User: The target is an archaeal D,D-heptose 1,7-bisphosphate phosphatase.

Target sequence: MNKAFFIDKDGTLVDNSKYPYEIPSDNLLTSDVIEGLFYLKEKGYKLLIISNQSWIAKGRMTYNQVTEIFEKLLKKLNILGIKIDGYYFCPHKSSDNCNCRKPKTGLVMQAVKEHSLNLQESFFVGDMEDDILTGKNSKIKTILVKTGCGKDYFSKISPDYTIKNINEIRKIV

Starting minibinder: NKSEEEEKLRKEQRKVRKKLRKLISKFLRSNDENDPEPVEKFQKKHFKLRRTYRKLLKRLKKVSRNNKTVQEYSYY

Modelled complex:
């Protein structure tokens, strides 16, 4: 069975500082993201992106437009020598009561099936309460990054670990 | 002096890391990902700098291991 990092996109991998006023993008936060991802691949982790993309349900983007953003991001990372093993996103808004929107576990369960994952050897990293809850609901160790919304994290739900950014993942694994 | 050699290697490694971060940031700000010539040029330079960085890391590990070995022997 394989070990994985489940990784949030906006605020963890990519800059969301101008959201919601600008279209979601593939602009990585810093070179620290790249160094952190290289480290995780060297350690033998599958890298799997888990993201909520509610602009689809709100009619502000199409499913295909969001897919194109993810594919552009993966192409840039691949040119750098980093293979993302998969990406999963929920196209719904919170009122749709779907099974895939974080903190629900539908996307994680899909990834487990597709990649034969051992969740006990895996981690979930993100910048928001929904990321920490998704990890806990899936029984995965949780990591809060202090980028994006994580700078102002206020919740009764405690992550297992807190780090400044993805590059500090080497302190955990 | 092993401590002095280690510090020199770490200084060299930090310099190479700074070059890598600069090169990567420039590529990420570009829209070159669909243009074969810029991509090939970036990848050649990126690979060369990463190889240099890894060589420095191996030398650092060797220097650190040898210092630890000498220290362990000294506790006789």
């Amino acid at each position: 069975m394989n070990k994985a990092f489940f990784i949030d996109k906006d605020g963890t991998l990519v800059d969301n500082s101008k959201y919601p006023y600008e279209i979601p993008s593939d602009n990585l936060l810093t070179s620290d993201v790249i160094e952190g991802l290289f480290y995780l691949k060297e350690k033998g982790y599958k890298l799997l992106i888990i993201s909520n993309q509610s602009w689809i349900a709100k009619g502000r983007m199409t499913y295909n437009q969001v897919t194109e953003i993810f594919e552009k991001l993966l192409k840039k990372l691949n040119i750098l020598g980093i293979k993302i093993d998969g990406y999963y996103f929920c196209p719904h808004k919170s009122s749709d009561n779907c099974n895939c929107r974080k903190p629900k576990t539908g996307l994680v369960m899909q990834a487990v099936k597709e990649h034969s994952l051992n969740l006990q050897e895996s981690f979930f990293v993100g910048d928001m309460e929904d990321d920490i809850l998704t990890g806990k609901n899936s029984k995965i160790k949780t990591i809060l990054v202090k980028t994006g919304c994580g700078k102002d994290y206020f919740s009764k739900i405690s992550p297992d670990y807190t780090i400044k950014n993805i590059n500090e993942i080497r302190k955990i694994v | 002096n092993k401590s002095e050699e280690e510090e020199k290697l770490r200084k060299e490694q930090r310099k190479v890391r700074k070059k890598l971060r600069k090169l990567i940031s420039k590529f990420l700000r570009s829209n070159d990902e669909n243009d074969p010539e810029p991509v090939e040029k970036f990848q050649k330079k990126h690979f060369k700098l990463r190889r240099t960085y890894r060589k420095l890391l191996k030398r650092l590990k060797k220097v650190s291991r040898n210092n630890k070995t000498v220290q362990e022997y000294s506790y006789y």

Reply: Every structure and binding effect discussed here is computed, not measured.

User: What do the binder changes N34Y and V39W do in the first trial?

Reply: They are predicted to impair binding severely. In the starting design, our template, loop residue N34 hydrogen-bonds to target K75, and V39 in helix 2 rests against target I79. The bulkier rings may not fit, but the variant cannot be placed reliably.

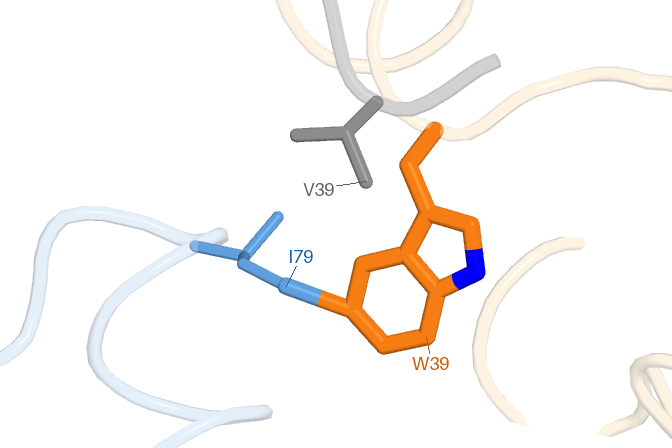
V39W near target I79, with the old side chain gray, the new orange and the target's residues blue. Only one of the repeated predictions is pictured each time, with dashes for its possible hydrogen bonds; the text follows the consensus of the predictions, so the two can differ.

User: What about R10M with S74N?

Reply: Predicted affinity increases, and this becomes the template. Position 10 in helix 1 stays free of lasting contacts. In the tail, the previously unengaged position 74 gains a backbone hydrogen bond to target R170, and nearby Q71 bonds to target Y39. Better tail anchoring may help, though neither change is isolated.

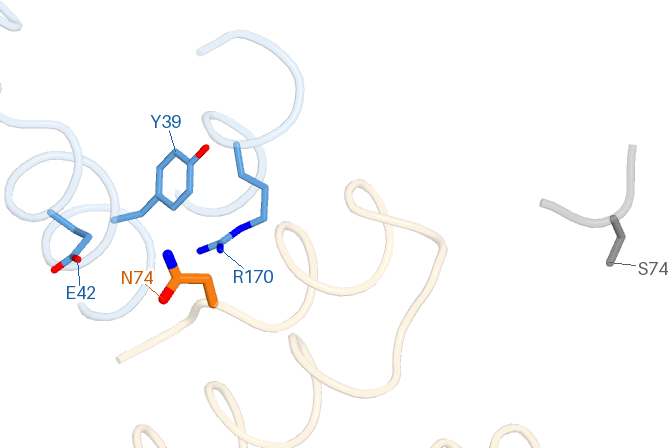
S74N with target Y39, E42 and R170, the old binder overlaid on the new pose.

User: And S25D with Q71R?

Reply: The pair is predicted to be neutral, so the template stays. D25 preserves serine's hydrogen bond to target S31 and adds bonding to its backbone. In helix 3, R71 lies against target Y39 and R170, where glutamine made hydrogen bonds.

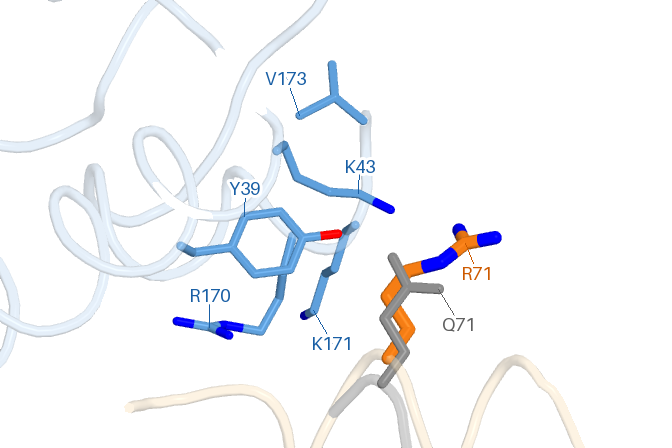
Q71R among target Y39, K43, R170, K171 and V173.

User: How do F42W and Y75F fare?

Reply: This variant is less likely to bind, by the model. F42 in helix 2 covers target I79 and L80, whereas tryptophan meets only L80. In the tail, removing Y75's hydroxyl keeps contact with target E35 and R170 but loses N167. Either could matter.

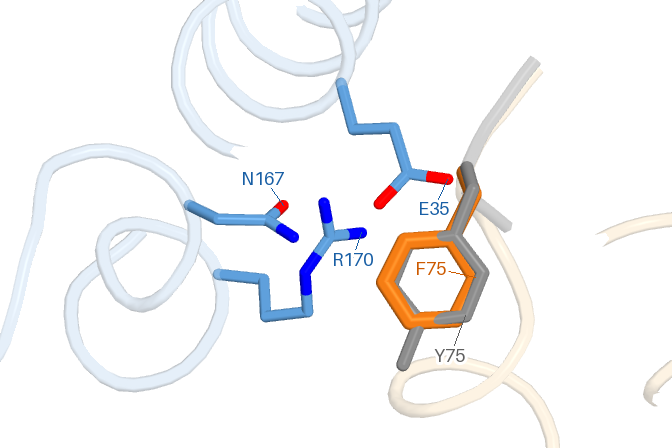
Y75F beside target E35, N167 and R170.

User: What happens with I24V and H46F?

Reply: They bring a predicted gain and are carried into the template. The smaller V24 in helix 1 keeps target I34 but leaves L80. F46 in helix 2 sits against target F38 and L80, giving up histidine's hydrogen bond to the L80 backbone. A nonpolar ring plausibly suits this greasy patch, though the changes share the credit.

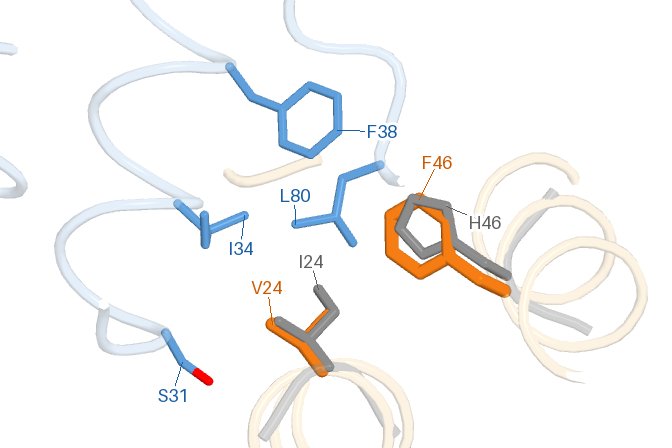
I24V and H46F with target S31, I34, F38 and L80.

User: What about R50E and R54K, both in helix 2?

Reply: Predicted affinity decreases sharply. R50 lay against target F38, and glutamate loses that contact. R54 formed a salt bridge with target E42, which lysine only grazes. An added negative charge may also sit poorly near this acidic region.

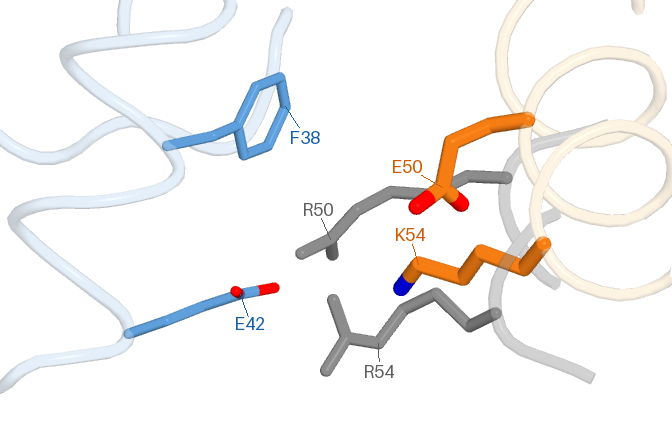
R54K and R50E near target F38 and E42.

User: And R65K with N74S?

Reply: Predicted affinity is essentially unchanged, and the template stands. Loop position 65 has no stable contact either way. S74 loses asparagine's hydrogen bond to target E42 but keeps Y39 and the backbone bond to R170, suggesting asparagine itself is dispensable.

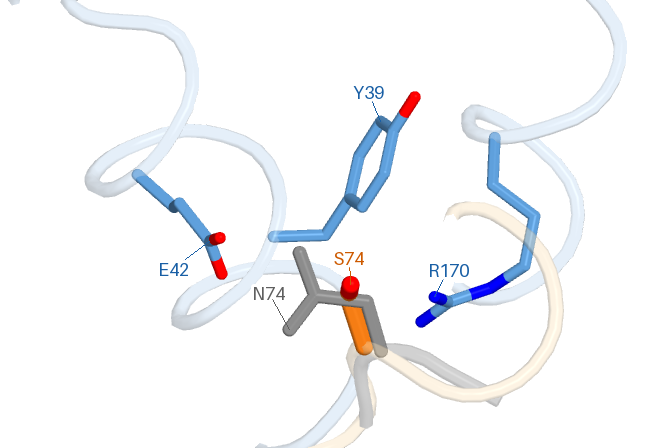
N74S beside target Y39, E42 and R170.

User: What do E33Y and Y75E do?

Reply: They are predicted to be strongly deleterious. Loop residue E33 formed salt bridges with target K72 and K76; tyrosine touches more residues but cannot pair with their charges. E75 abandons target E35, N167 and R170, perhaps repelled by E35, and the binder shifts.

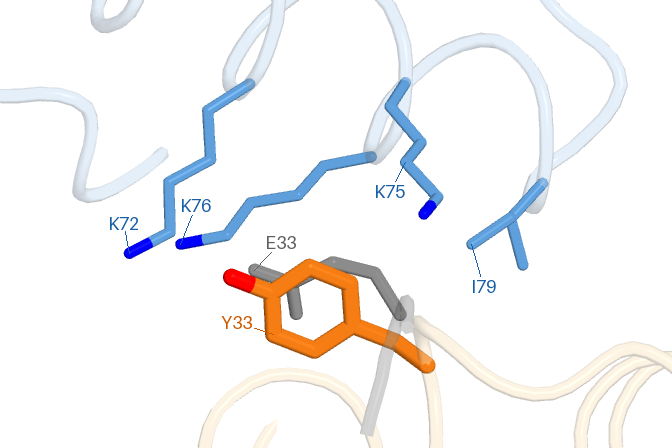
E33Y among target K72, K75, K76 and I79.

User: Next, F27M and L28T in helix 1?

Reply: The result is a large predicted loss. F27 covered target K76, I79 and L80, while L28 nestled against target L29, T30 and I34. No dependable pose emerges, possibly because this nonpolar anchor is weakened.

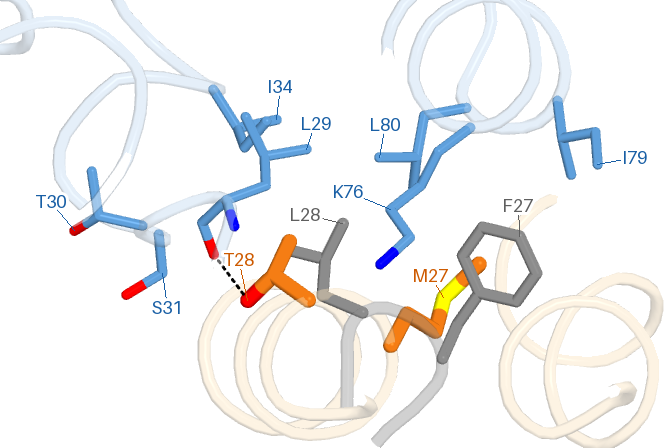
L28T and F27M with target L29, T30, S31, I34, K76, I79 and L80.

User: How about F42R with E72Q?

Reply: Predicted affinity decreases. Q72 in helix 3 gains a backbone hydrogen bond to target R170, which glutamate only brushed. Arginine, however, loses F42's hold on target I79 and L80, a nonpolar surface that probably disfavors charge.

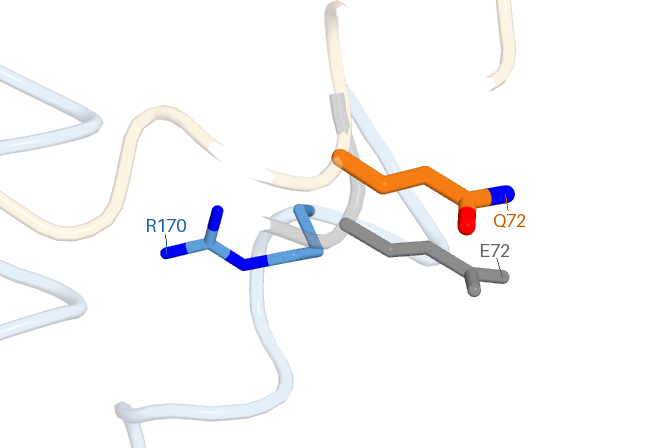
E72Q beside target R170.

User: And F46Y with Y75F?

Reply: Together they are predicted to impair binding. Y46 keeps target F38 and L80 and adds a hydrogen bond to the L80 backbone. F75 again loses target N167, hinting that Y75's hydroxyl matters, although neither trial tests it alone.

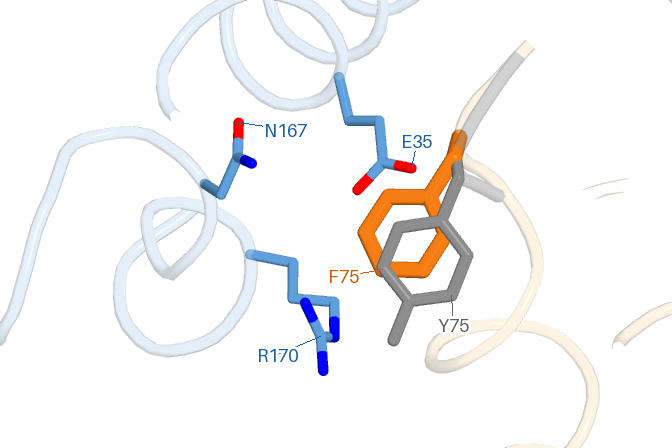
Y75F with target E35, N167 and R170.

User: What follows from F47W and Y75Q?

Reply: The design is far less likely to bind, by the model. W47 in helix 2 extends phenylalanine's contact with target L80 to F38 and G81. But Q75 loses all of tyrosine's contacts, and binder R21 leaves target S31, which may outweigh that extra coverage.

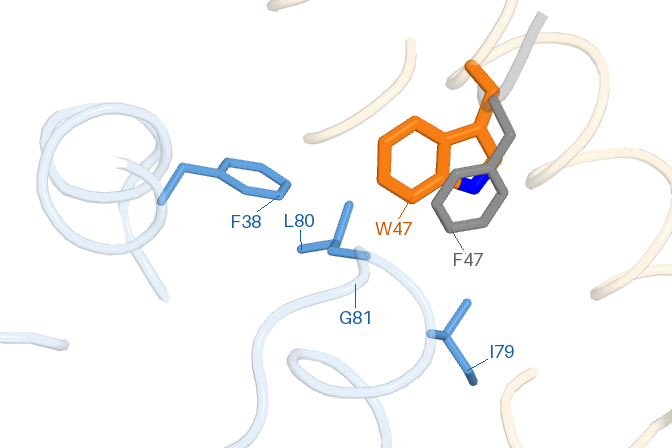
F47W near target F38, I79, L80 and G81.

User: What about F47M and R50V?

Reply: This is a predicted loss. M47 no longer holds target L80, and V50 falls short of target F38. Nonpolar character seems insufficient without the right shape and reach.

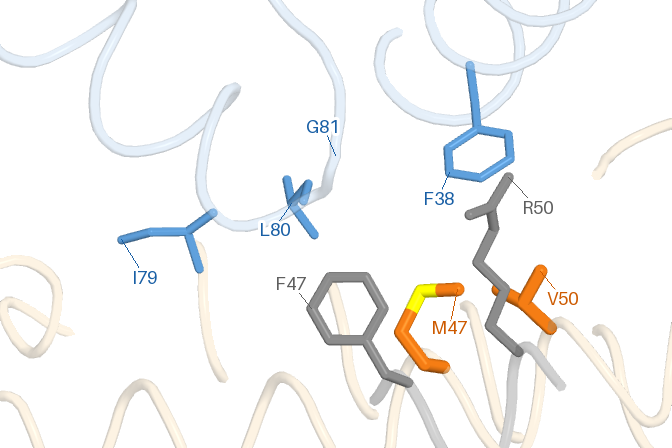
F47M and R50V with target F38, I79, L80 and G81.

User: And S25K with Q43F?

Reply: Predicted affinity drops steeply. K25 loses serine's hydrogen bond to target S31. Q43 in helix 2 both touched target I79 and bonded to its backbone; phenylalanine cannot make that bond and scarcely reaches I79.

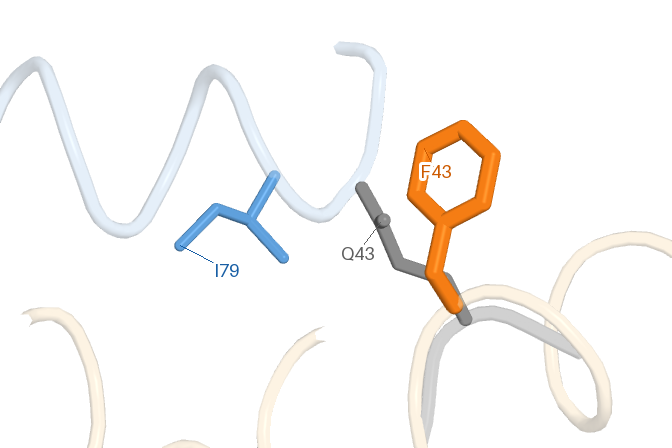
Q43F beside target I79.

User: How do R54N and E72K fare?

Reply: They are predicted to be neutral and are not kept. N54 gives up the salt bridge with target E42, while binder position 72 remains at the fringe of target R170. That bridge looks optional, pointing toward R50E as the likelier cause of the earlier predicted loss.

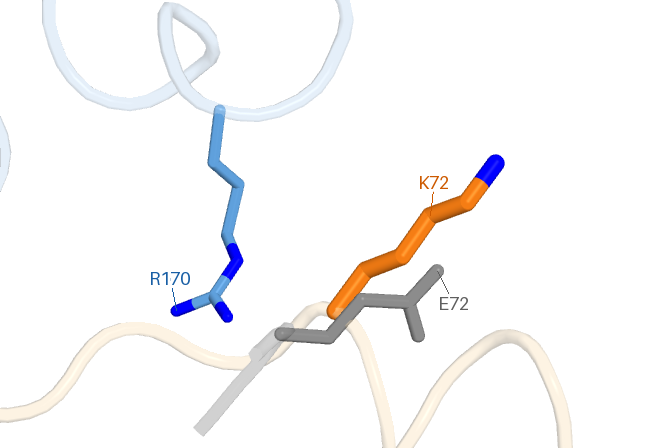
E72K near target R170.

User: What do L28V and R50W do?

Reply: They are predicted to impair binding greatly. The shorter V28 keeps target L29 and its backbone bond to K76 but loses T30 and I34. W50 touches target E35 as well as F38, yet the binder shifts and its R21 loses the salt bridge to E35.

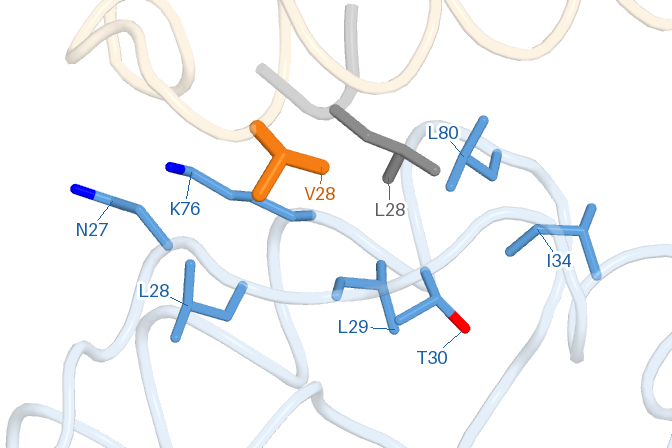
L28V among target N27, L28, L29, T30, I34, K76 and L80.

User: And V24R with F42V?

Reply: Binding is much less likely, by the model. V24 touched target I34, and F42 covered target I79 and L80. Adding charge and removing a ring may spoil this nonpolar core, though the pose is too uncertain to tell.

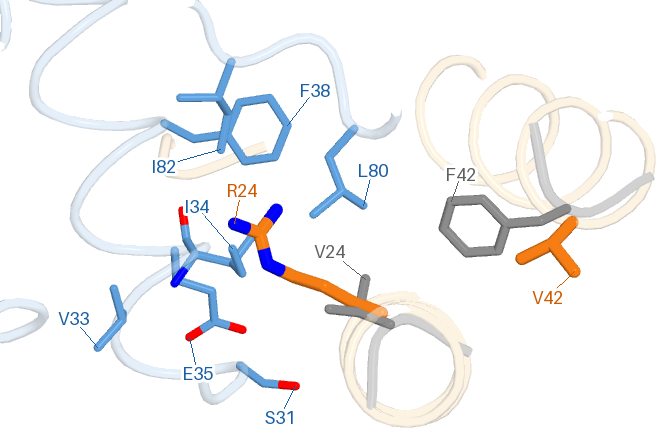
V24R and F42V, overlaid on the template's pose, with target S31, V33, I34, E35, F38, L80 and I82.

User: What about L28Y and R50I?

Reply: The pair is predicted to be highly deleterious. Y28 trades target L29, T30 and I34 for contact with K76 and L80. I50 still touches target F38, but binder R21 loses its bonds to target S31 and D32. Leucine's shape may be what seats helix 1.

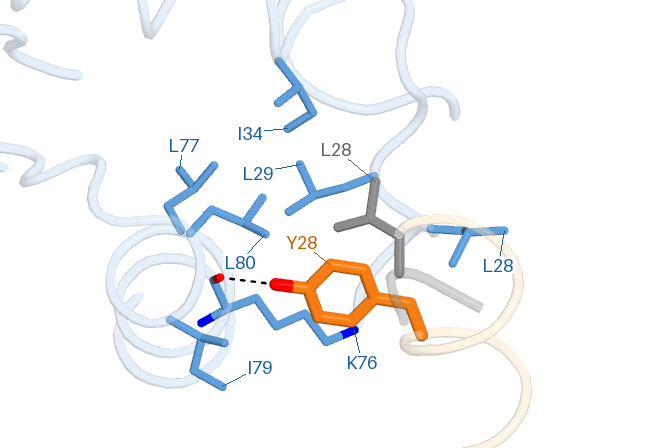
L28Y among target L28, L29, I34, K76, L77, I79 and L80.

User: Which design is best overall?

Reply: The template carrying R10M, S74N, I24V and H46F, with a large predicted gain over the start.

Final sequence: NKSEEEEKLMKEQRKVRKKLRKLVSKFLRSNDENDPEPVEKFQKKFFKLRRTYRKLLKRLKKVSRNNKTVQEYNYY

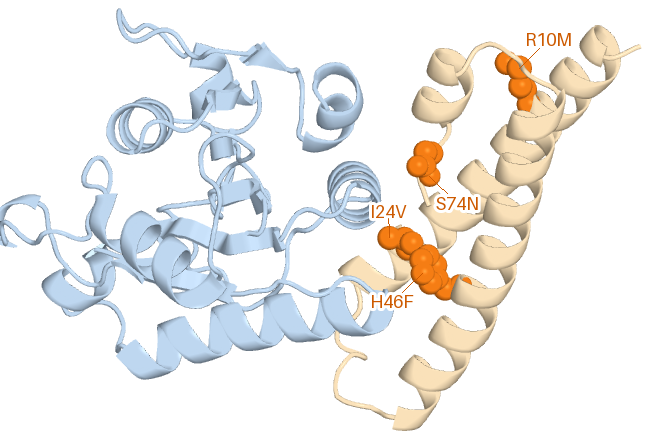
The final complex, target pale blue and binder pale orange, with side chains that differ from the start as orange spheres.

User: What does this target want from a binder?

Reply: Since the changes came in pairs, individual preferences are inferences. The predictions favor nonpolar coverage of target I34, F38, I79 and L80, using binder V24, L28 and phenylalanines at 27, 42, 46 and 47.

Around that core, they favor arginines at binder 17 and 21 for target E35 and D32, glutamate at 33 for target K72 and K76, and arginine at 50 against target F38. A small hydrogen-bonding residue suits 25, glutamine suits 43, and tyrosine at 75 holds the tail against target E35, N167 and R170. Binder positions 54, 65, 71, 72 and 74 appear more tolerant.

The predictions disfavor charge in the core, reshaping L28, replacing R50 or Y75, and adding bulk at 34 and 39 together. Extra contacts are no sure gain when they come at the cost of these anchors.